The target was a bacterial PilT protein domain protein. Its binding site combined helical residues, including L15, F53, L58, E59, Y62 and L63, with loop residues such as F16, K17 and Q54, presenting a largely hydrophobic surface interspersed with polar groups.

Target sequence: MDVVVDTNVVVSGLLFKGLPGRIVSLWKQRDIIPYVTREIVDEYIRVLTYPKFQLSGLEIEYLVYQEILPYVEIVKPLTRVHVVHDDPADDMFLHCALAGQVKTIISGDKHLLDVQAYKSISILDPADFLQKFSG

The binder was a nanobody of 119 residues, which met this site through all three complementarity-determining regions (CDRs) and part of its framework.

Starting sequence: QVQLVESGGGLVQAGGTLKLSCAASGSISSFSIMAWYRQAPGKQRELVASIFWQGSTLYADSVKGRFTISKDNAENTLYLRMNSLKPEDTAVYYCKAKLFLNMEAYNYWGQGTQVTVSS

Structure prediction before any mutation:
């Protein structure tokens, strides 16, 4: 199943125990395939480097090259849209989903979740996604 | 407050083996990352190996293939098995545990155990 996963879900799934960690487990098992653009990968890396996480350079390199990049499908956005009016930076996840013909975005962000759907793309939090994926 | 206590250090000849233990005063299953660091005299503390909460491991290039990090959640203990030891592995070895609360990192350190490798 093809998905786009927002930054907070990815980072939380890599670093914390909880529902986002189950999303990471699913992509490592190849049960879901996360799609990314270069902009999304750059954001994953930038957030992992935040001083508050206190990750070493070796730990960040491991997470990126061993836990993220081997599992993702990289796409180039062809269409730009302006849908997430309260947080336009989140439009990059919609650009990725459109480029990859992906129908599901997994997000914990209120602004992206408030969109609920865009065209054939559904925006779900991790709990709702996991319930639907299992059921 | 979590306490970490290292043991298993000592004097060993080059090519030898040691197993370090780090006993935690509480459950280790809640830590996001546990790690071993080392500090040789006059040098900065450096990462040796990390283990993530899902069980994934990483190693510094200088120890890869010789050292193995592991943990036992039932015994609340982190381990470092060190094979094919070299004089350059001589250092104080520290146990570290990282917990995230409210997206903030909290680090706990042991007091260290000395490893000395003679040629």
């Amino acid at each position: 199943m093809d998905v786009v996963v927002d930054t907070n879900v990815v980072v939380s799934g890599l670093l914390f125990k909880g529902l986002p960690g189950r999303i990471v487990s699913l992509w490592k098992q190849r049960d879901i395939i996360p799609y990314v653009t270069r902009e999304i990968v750059d954001e994953y890396i930038r957030v992992l480097t935040y001083p508050k996480f206190q990750l070493s350079g070796l730990e960040i390199e491991y997470l990126v090259y061993q836990e993220i990049l081997p599992y993702v499908e990289i796409v180039k956005p062809l269409t730009r849209v302006h849908v997430v009016h309260d947080d336009p930076a989140d439009d990059m996840f919609l650009h990725c989903a459109l480029a990859g013909q992906v129908k599901t975005i997994i997000s914990g962000d209120k602004h992206l979740l408030d969109v609920q759907a865009y065209k054939s793309i559904s925006i779900l939090d991790p709990a709702d996604f996991l319930q639907k994926f299992s059921g | 407050q979590v306490q970490l206590v290292e043991s298993g250090g000592g004097l060993v000849q080059a090519g030898g083996t040691l197993k370090l233990s780090c006993a935690a005063s509480g459950s280790i299953s809640s830590f996001s990352i546990m790690a071993w660091y080392r500090q040789a005299p006059g040098k900065q503390r450096e990462l040796v190996a990390s283990i993530f909460w899902q069980g994934s491991t990483l190693y510094a290039d200088s120890v890869k293939g010789r050292f193995t990090i592991s943990k036992d959640n039932a015994e609340n203990t982190l381990y470092l098995r060190m094979n094919s030891l070299k004089p350059e592995d001589t250092a104080v070895y520290y146990c570290k545990a990282k917990l995230f609360l409210n997206m903030e990192a909290y680090n706990y350190w042991g007091q260290g155990t000395q490893v000395t490798v003679s040629s």

Residues are numbered sequentially along each chain, without an antibody numbering scheme, and belong to the binder unless marked as target residues. All structures and outcomes were computed rather than measured. Each mutant was compared with the parent sequence, the best design up to that point.

The first mutant was T57A/L58M/N102G. In CDR2, T57 grazed target Y62 and L58 lay against target L58, E59 and Y62, while N102 in CDR3 had no stable partner. The predicted result was a large improvement, and the mutant became the parent sequence. M58 retained target L58 and Y62, A57 still grazed target Y62, and G102 brushed target F16. Elsewhere, L47 and S50 settled against target E59, although S56 lost its hydrogen bond to target K28. Flexible methionine and smaller neighbours may have allowed a closer fit, but their contributions could not be separated.

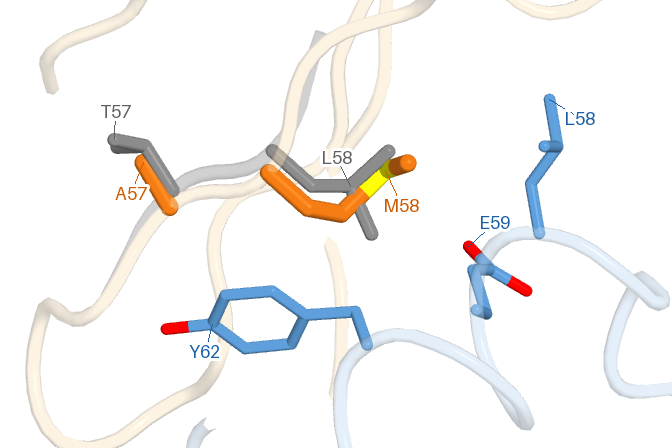
L58M and T57A beside target L58, E59 and Y62, with old side chains gray, new ones orange and target residues blue. Each close-up shows one of several predicted models, with close polar atoms joined by dashes; a bond that most other predictions lack is treated as absent in the text.

In S32N/W53I/F100L, S32 of CDR1 had hydrogen-bonded to the target L15 backbone, W53 of CDR2 had covered target F16, K17 and G21, and F100 of CDR3 had touched target L15, F16 and F53. The combination appeared beneficial to predicted binding and was carried forward. N32 preserved the hydrogen bond, I53 contacted target L15, F16 and K17, and L100 kept target F16 and F53. F52 also reached target L15, suggesting that exchanging bulky rings for aliphatic side chains let the loops close around this hydrophobic patch.

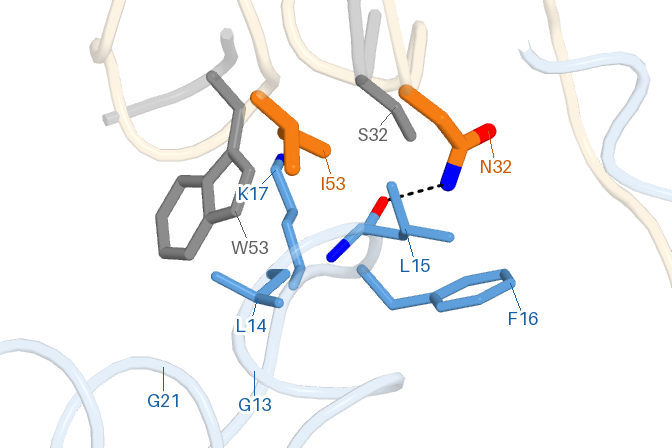
W53I and S32N near target L15, F16, K17 and G21.

S29D/N32I/F52Q altered S29, which skimmed target K17, the hydrogen-bonding N32, and F52, which rested against target L15, E59, Y62 and L63. Against the parent sequence, it was predicted to be far worse. No reliable binding arrangement emerged. Isoleucine has no side-chain hydrogen-bond donor, and glutamine is a poor stand-in for a ring among leucines, so either could have contributed.

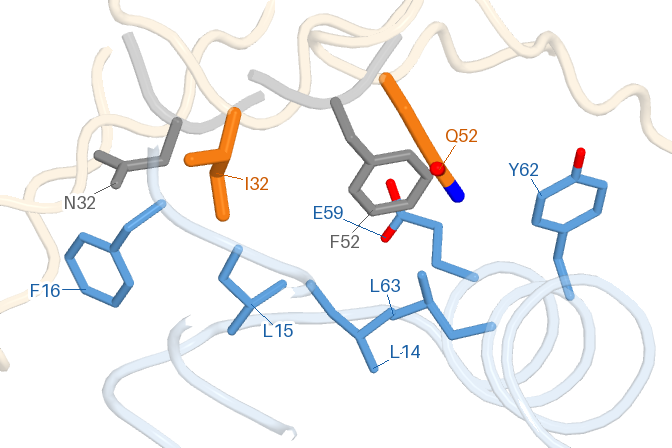
F52Q and N32I with target L15, F16, E59, Y62 and L63.

The single substitution I53G removed the side chain contacting target L15, F16 and K17. The computed outcome was a major setback, and the nanobody could no longer be placed with certainty. Glycine probably left the hydrophobic patch uncovered and may also have loosened CDR2.

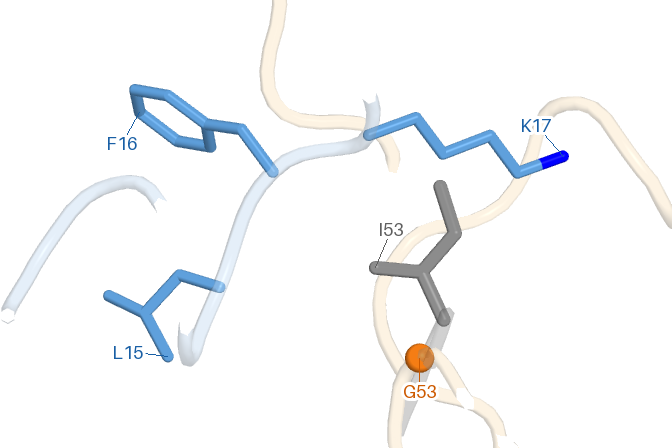
I53G beside target L15, F16 and K17.

F52W/I53L/Q54D changed both hydrophobic CDR2 residues just described, together with Q54, which hydrogen-bonded to the target F16 backbone. It appeared strongly detrimental to modelled binding. The complex was too uncertain to assign contacts. Tryptophan may have been too large, leucine differently shaped, or aspartate unable to replace the longer, hydrogen-donating glutamine.

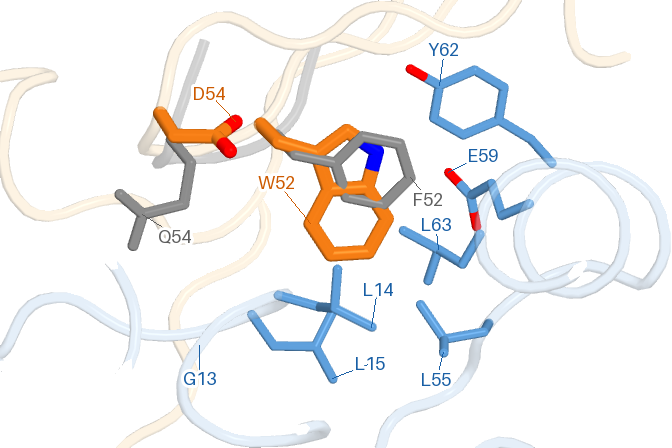
F52W and Q54D, overlaid on the parent's pose, with target L14, L15, E59, Y62 and L63.

S50K/F52Y/Q54V again replaced F52 and Q54, along with S50, which hydrogen-bonded to target E59. The prediction was far worse than for the parent sequence, with no dependable orientation. Although lysine complements glutamate in charge, it may not have fitted where serine did. The added tyrosine hydroxyl and the loss of the glutamine amide were also possible causes.

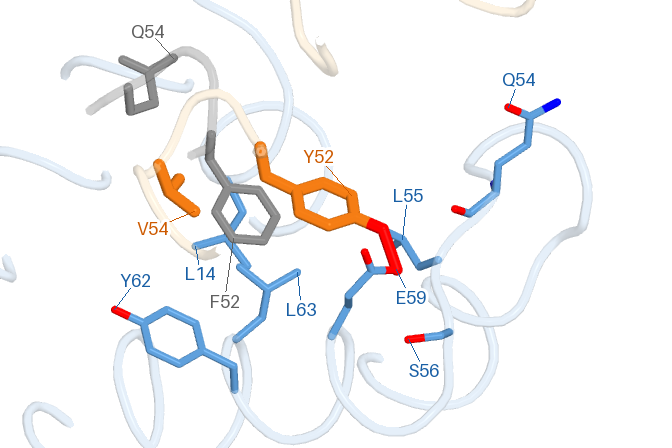
F52Y and Q54V with target L14, L55, E59, Y62 and L63.

I33H replaced a CDR1 residue that only lightly touched target L55 and E59. This proved a severe predicted setback, leaving the binding mode unresolved. Such slight contacts did not explain the loss, but isoleucine may have supported the neighbouring loops in a way that a polar ring could not.

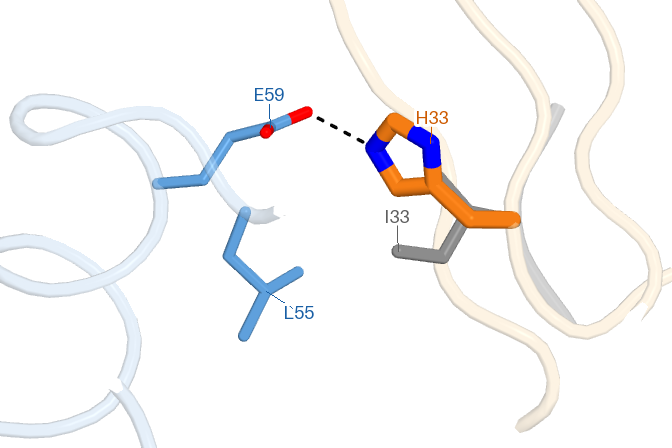
I33H near target L55 and E59.

N32M/M103D/A105Y combined replacement of N32, bonded to the target L15 backbone, with changes to M103 and A105 in CDR3, which lay against target K52 and Q54 respectively. It appeared highly unfavourable for predicted binding, and no trustworthy complex resulted. Methionine could not reproduce the asparagine hydrogen bond, and tyrosine may have crowded the space held by alanine. Any attraction between aspartate and target K52 evidently did not compensate.

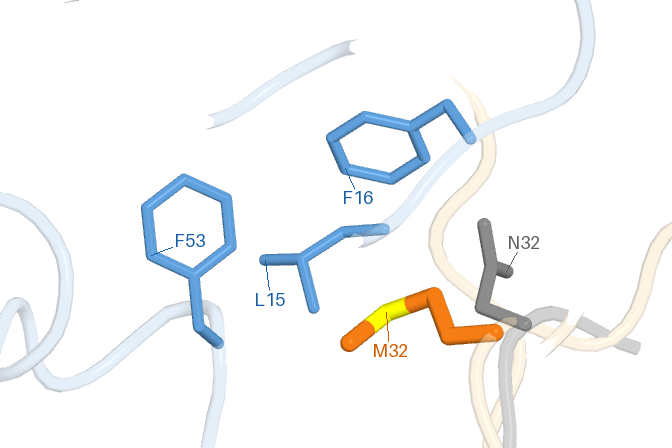
N32M with target L15, F16 and F53.

S30V changed a CDR1 residue with no persistent target contact. Its computed performance was about equivalent to that of the parent sequence, which was retained. Valine likewise found no lasting partner, consistent with a position outside the interface.

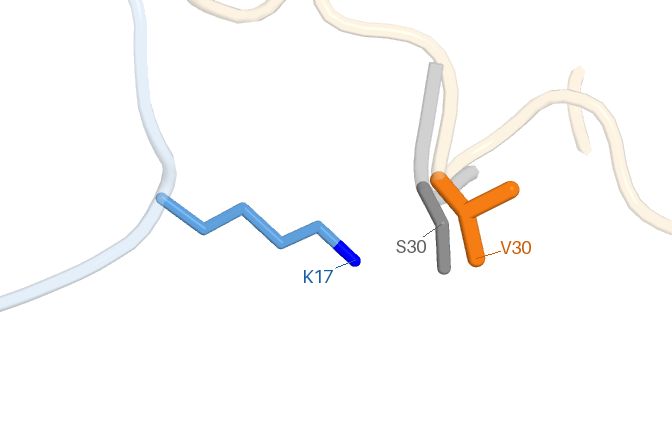
S30V and target K17.

N32I/M58Y/L100F altered the donor to the target L15 backbone, the methionine against target L58, E59 and Y62, and the leucine against target F16 and F53. The prediction was a large setback, without a credible docking geometry. Phenylalanine had been accommodated at position 100 earlier, making the loss of asparagine or the bulk of tyrosine the likelier cause, though neither was isolated.

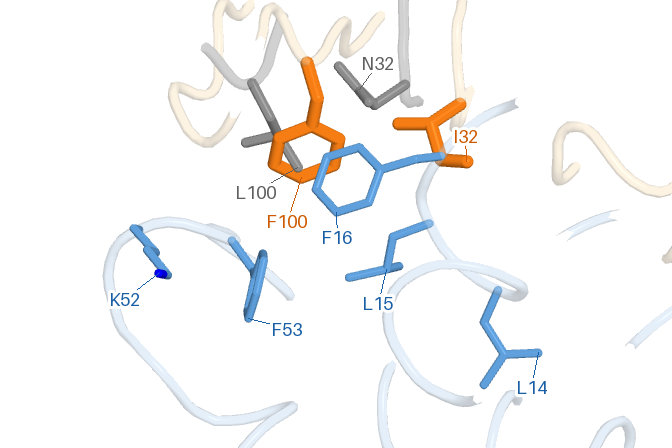
L100F and N32I with target L15, F16, K52 and F53.

I53W/Q54Y/L100M replaced three residues gathered around target F16, two through hydrophobic contact and Q54 through a backbone hydrogen bond. It appeared very damaging to computed binding. W53 touched target F16, K17 and G21, Y54 lay against target L14 and E67, and M100 contacted target L15, F16 and F53. Despite further gains by S56 and M103, the Q54 hydrogen bond was gone and both positions 52 and 53 had lost target L15. Larger side chains may have traded a snug fit for less useful contacts.

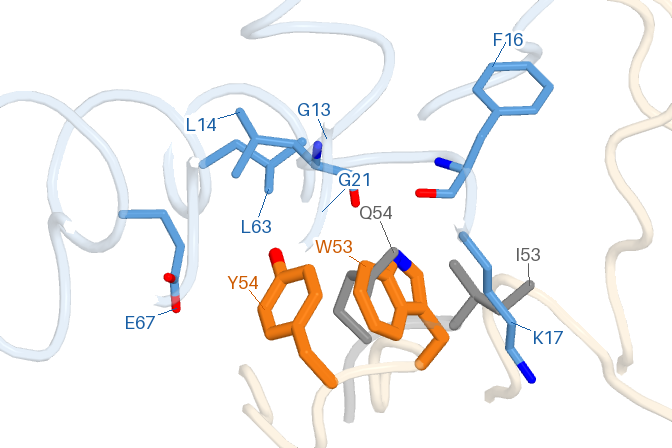
I53W and Q54Y with target L14, F16, K17, G21 and E67.

F52V/I53V/L100I changed the hydrophobic residues that together covered target L15, F16, F53, Y62 and L63. The mutant was modelled as much worse than its parent and could not be positioned reliably. Since all three replacements were nonpolar, reach and shape probably mattered as well as hydrophobicity.

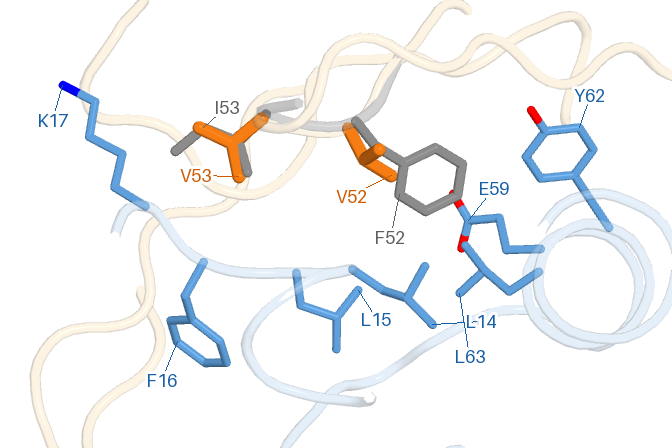
F52V and I53V, overlaid on the parent's pose, with target L15, F16, K17, Y62 and L63.

I53W/A57T/M58F enlarged I53, beside target L15, F16 and K17, A57, which grazed target Y62, and M58, beside target L58, E59 and Y62. It was another major predicted setback, with an ill-defined interface. W53 and T57 had both occurred in the starting design, so the difficulty may have lain in their new surroundings or in the rigid ring at position 58.

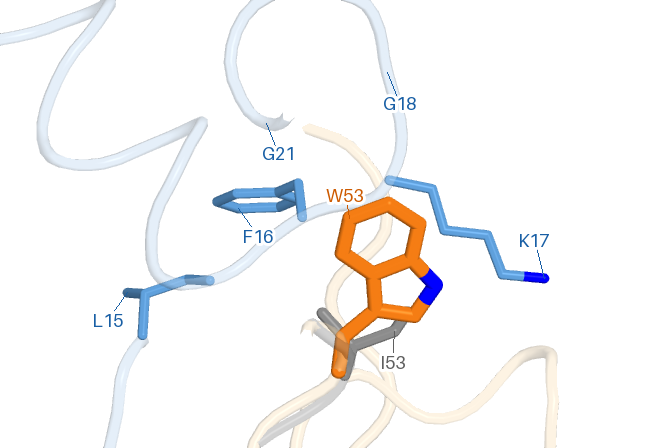
I53W with target L15, F16, K17 and G21.

S30Q returned to the CDR1 serine that lacked a regular partner. It appeared essentially inconsequential for predicted binding and was not adopted. Like serine and valine, glutamine made no sustained contact.

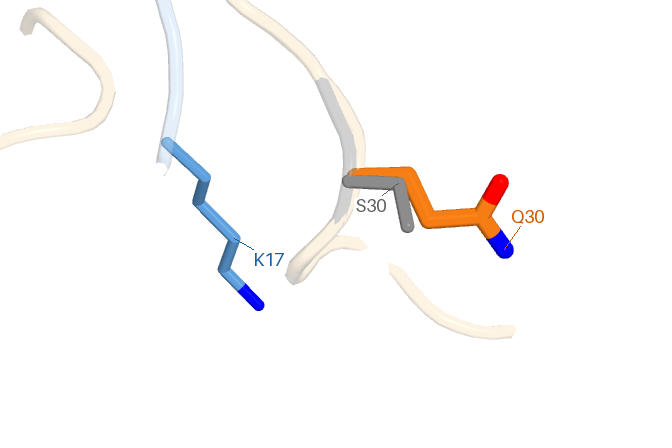
S30Q and target K17.

M103G removed the CDR3 side chain lying against target K52. The prediction was better than for the parent sequence, and the substitution was kept. G103 only brushed target K52, so contacts did not account for the gain. Glycine may have relieved crowding or permitted a more favourable loop conformation.

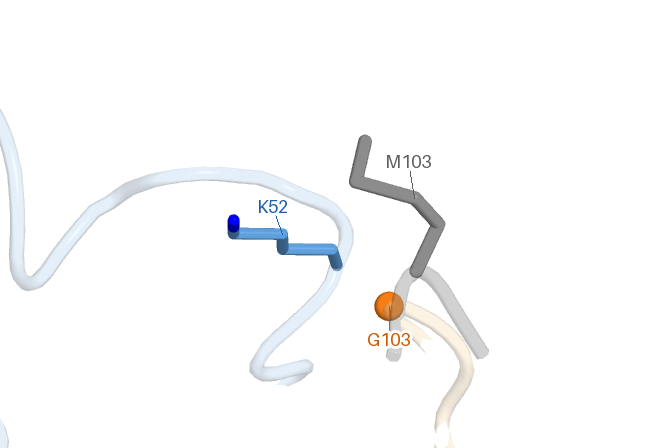
M103G beside target K52.

The best design overall therefore carried S32N/W53I/T57A/L58M/F100L/N102G/M103G. It was predicted to be far better than the starting nanobody, with a confidently modelled interface.

Final sequence: QVQLVESGGGLVQAGGTLKLSCAASGSISSFNIMAWYRQAPGKQRELVASIFIQGSAMYADSVKGRFTISKDNAENTLYLRMNSLKPEDTAVYYCKAKLLLGGEAYNYWGQGTQVTVSS

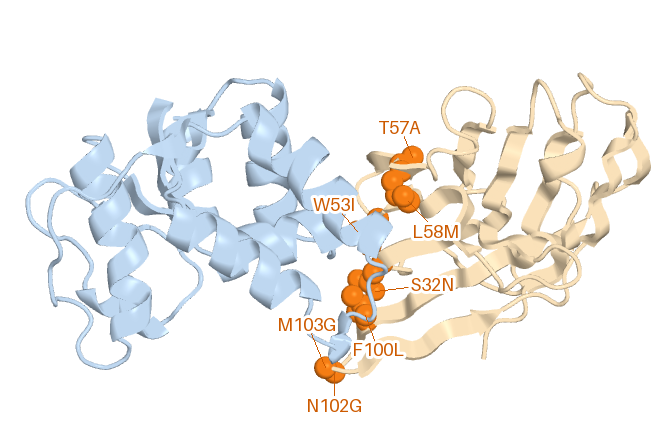
The final complex, with the target pale blue, the binder pale orange and side chains differing from the start shown as orange spheres.

For this target, the predictions favoured closely fitted hydrophobic side chains: F52 against target L15, Y62 and L63, I53 against target L15, F16 and K17, M58 against target L58 and Y62, and L100 against target F16 and F53. Polar side chains complemented them, with N32 and Q54 bonding to the backbone of target L15 and F16 respectively, and S50 to target E59. The unvaried K98 bonded to the backbone of target F53 and Q54, and N107 also bonded to target Q54. Small residues were favoured at 103 and accompanied improvement at 57 and 102, while position 30 tolerated both replacements. The clearest changes to avoid were glycine at 53 and histidine at 33. Replacing F52 or Q54, making position 32 nonpolar, or placing a ring at 58 also accompanied large predicted losses, although these were tested only alongside other substitutions.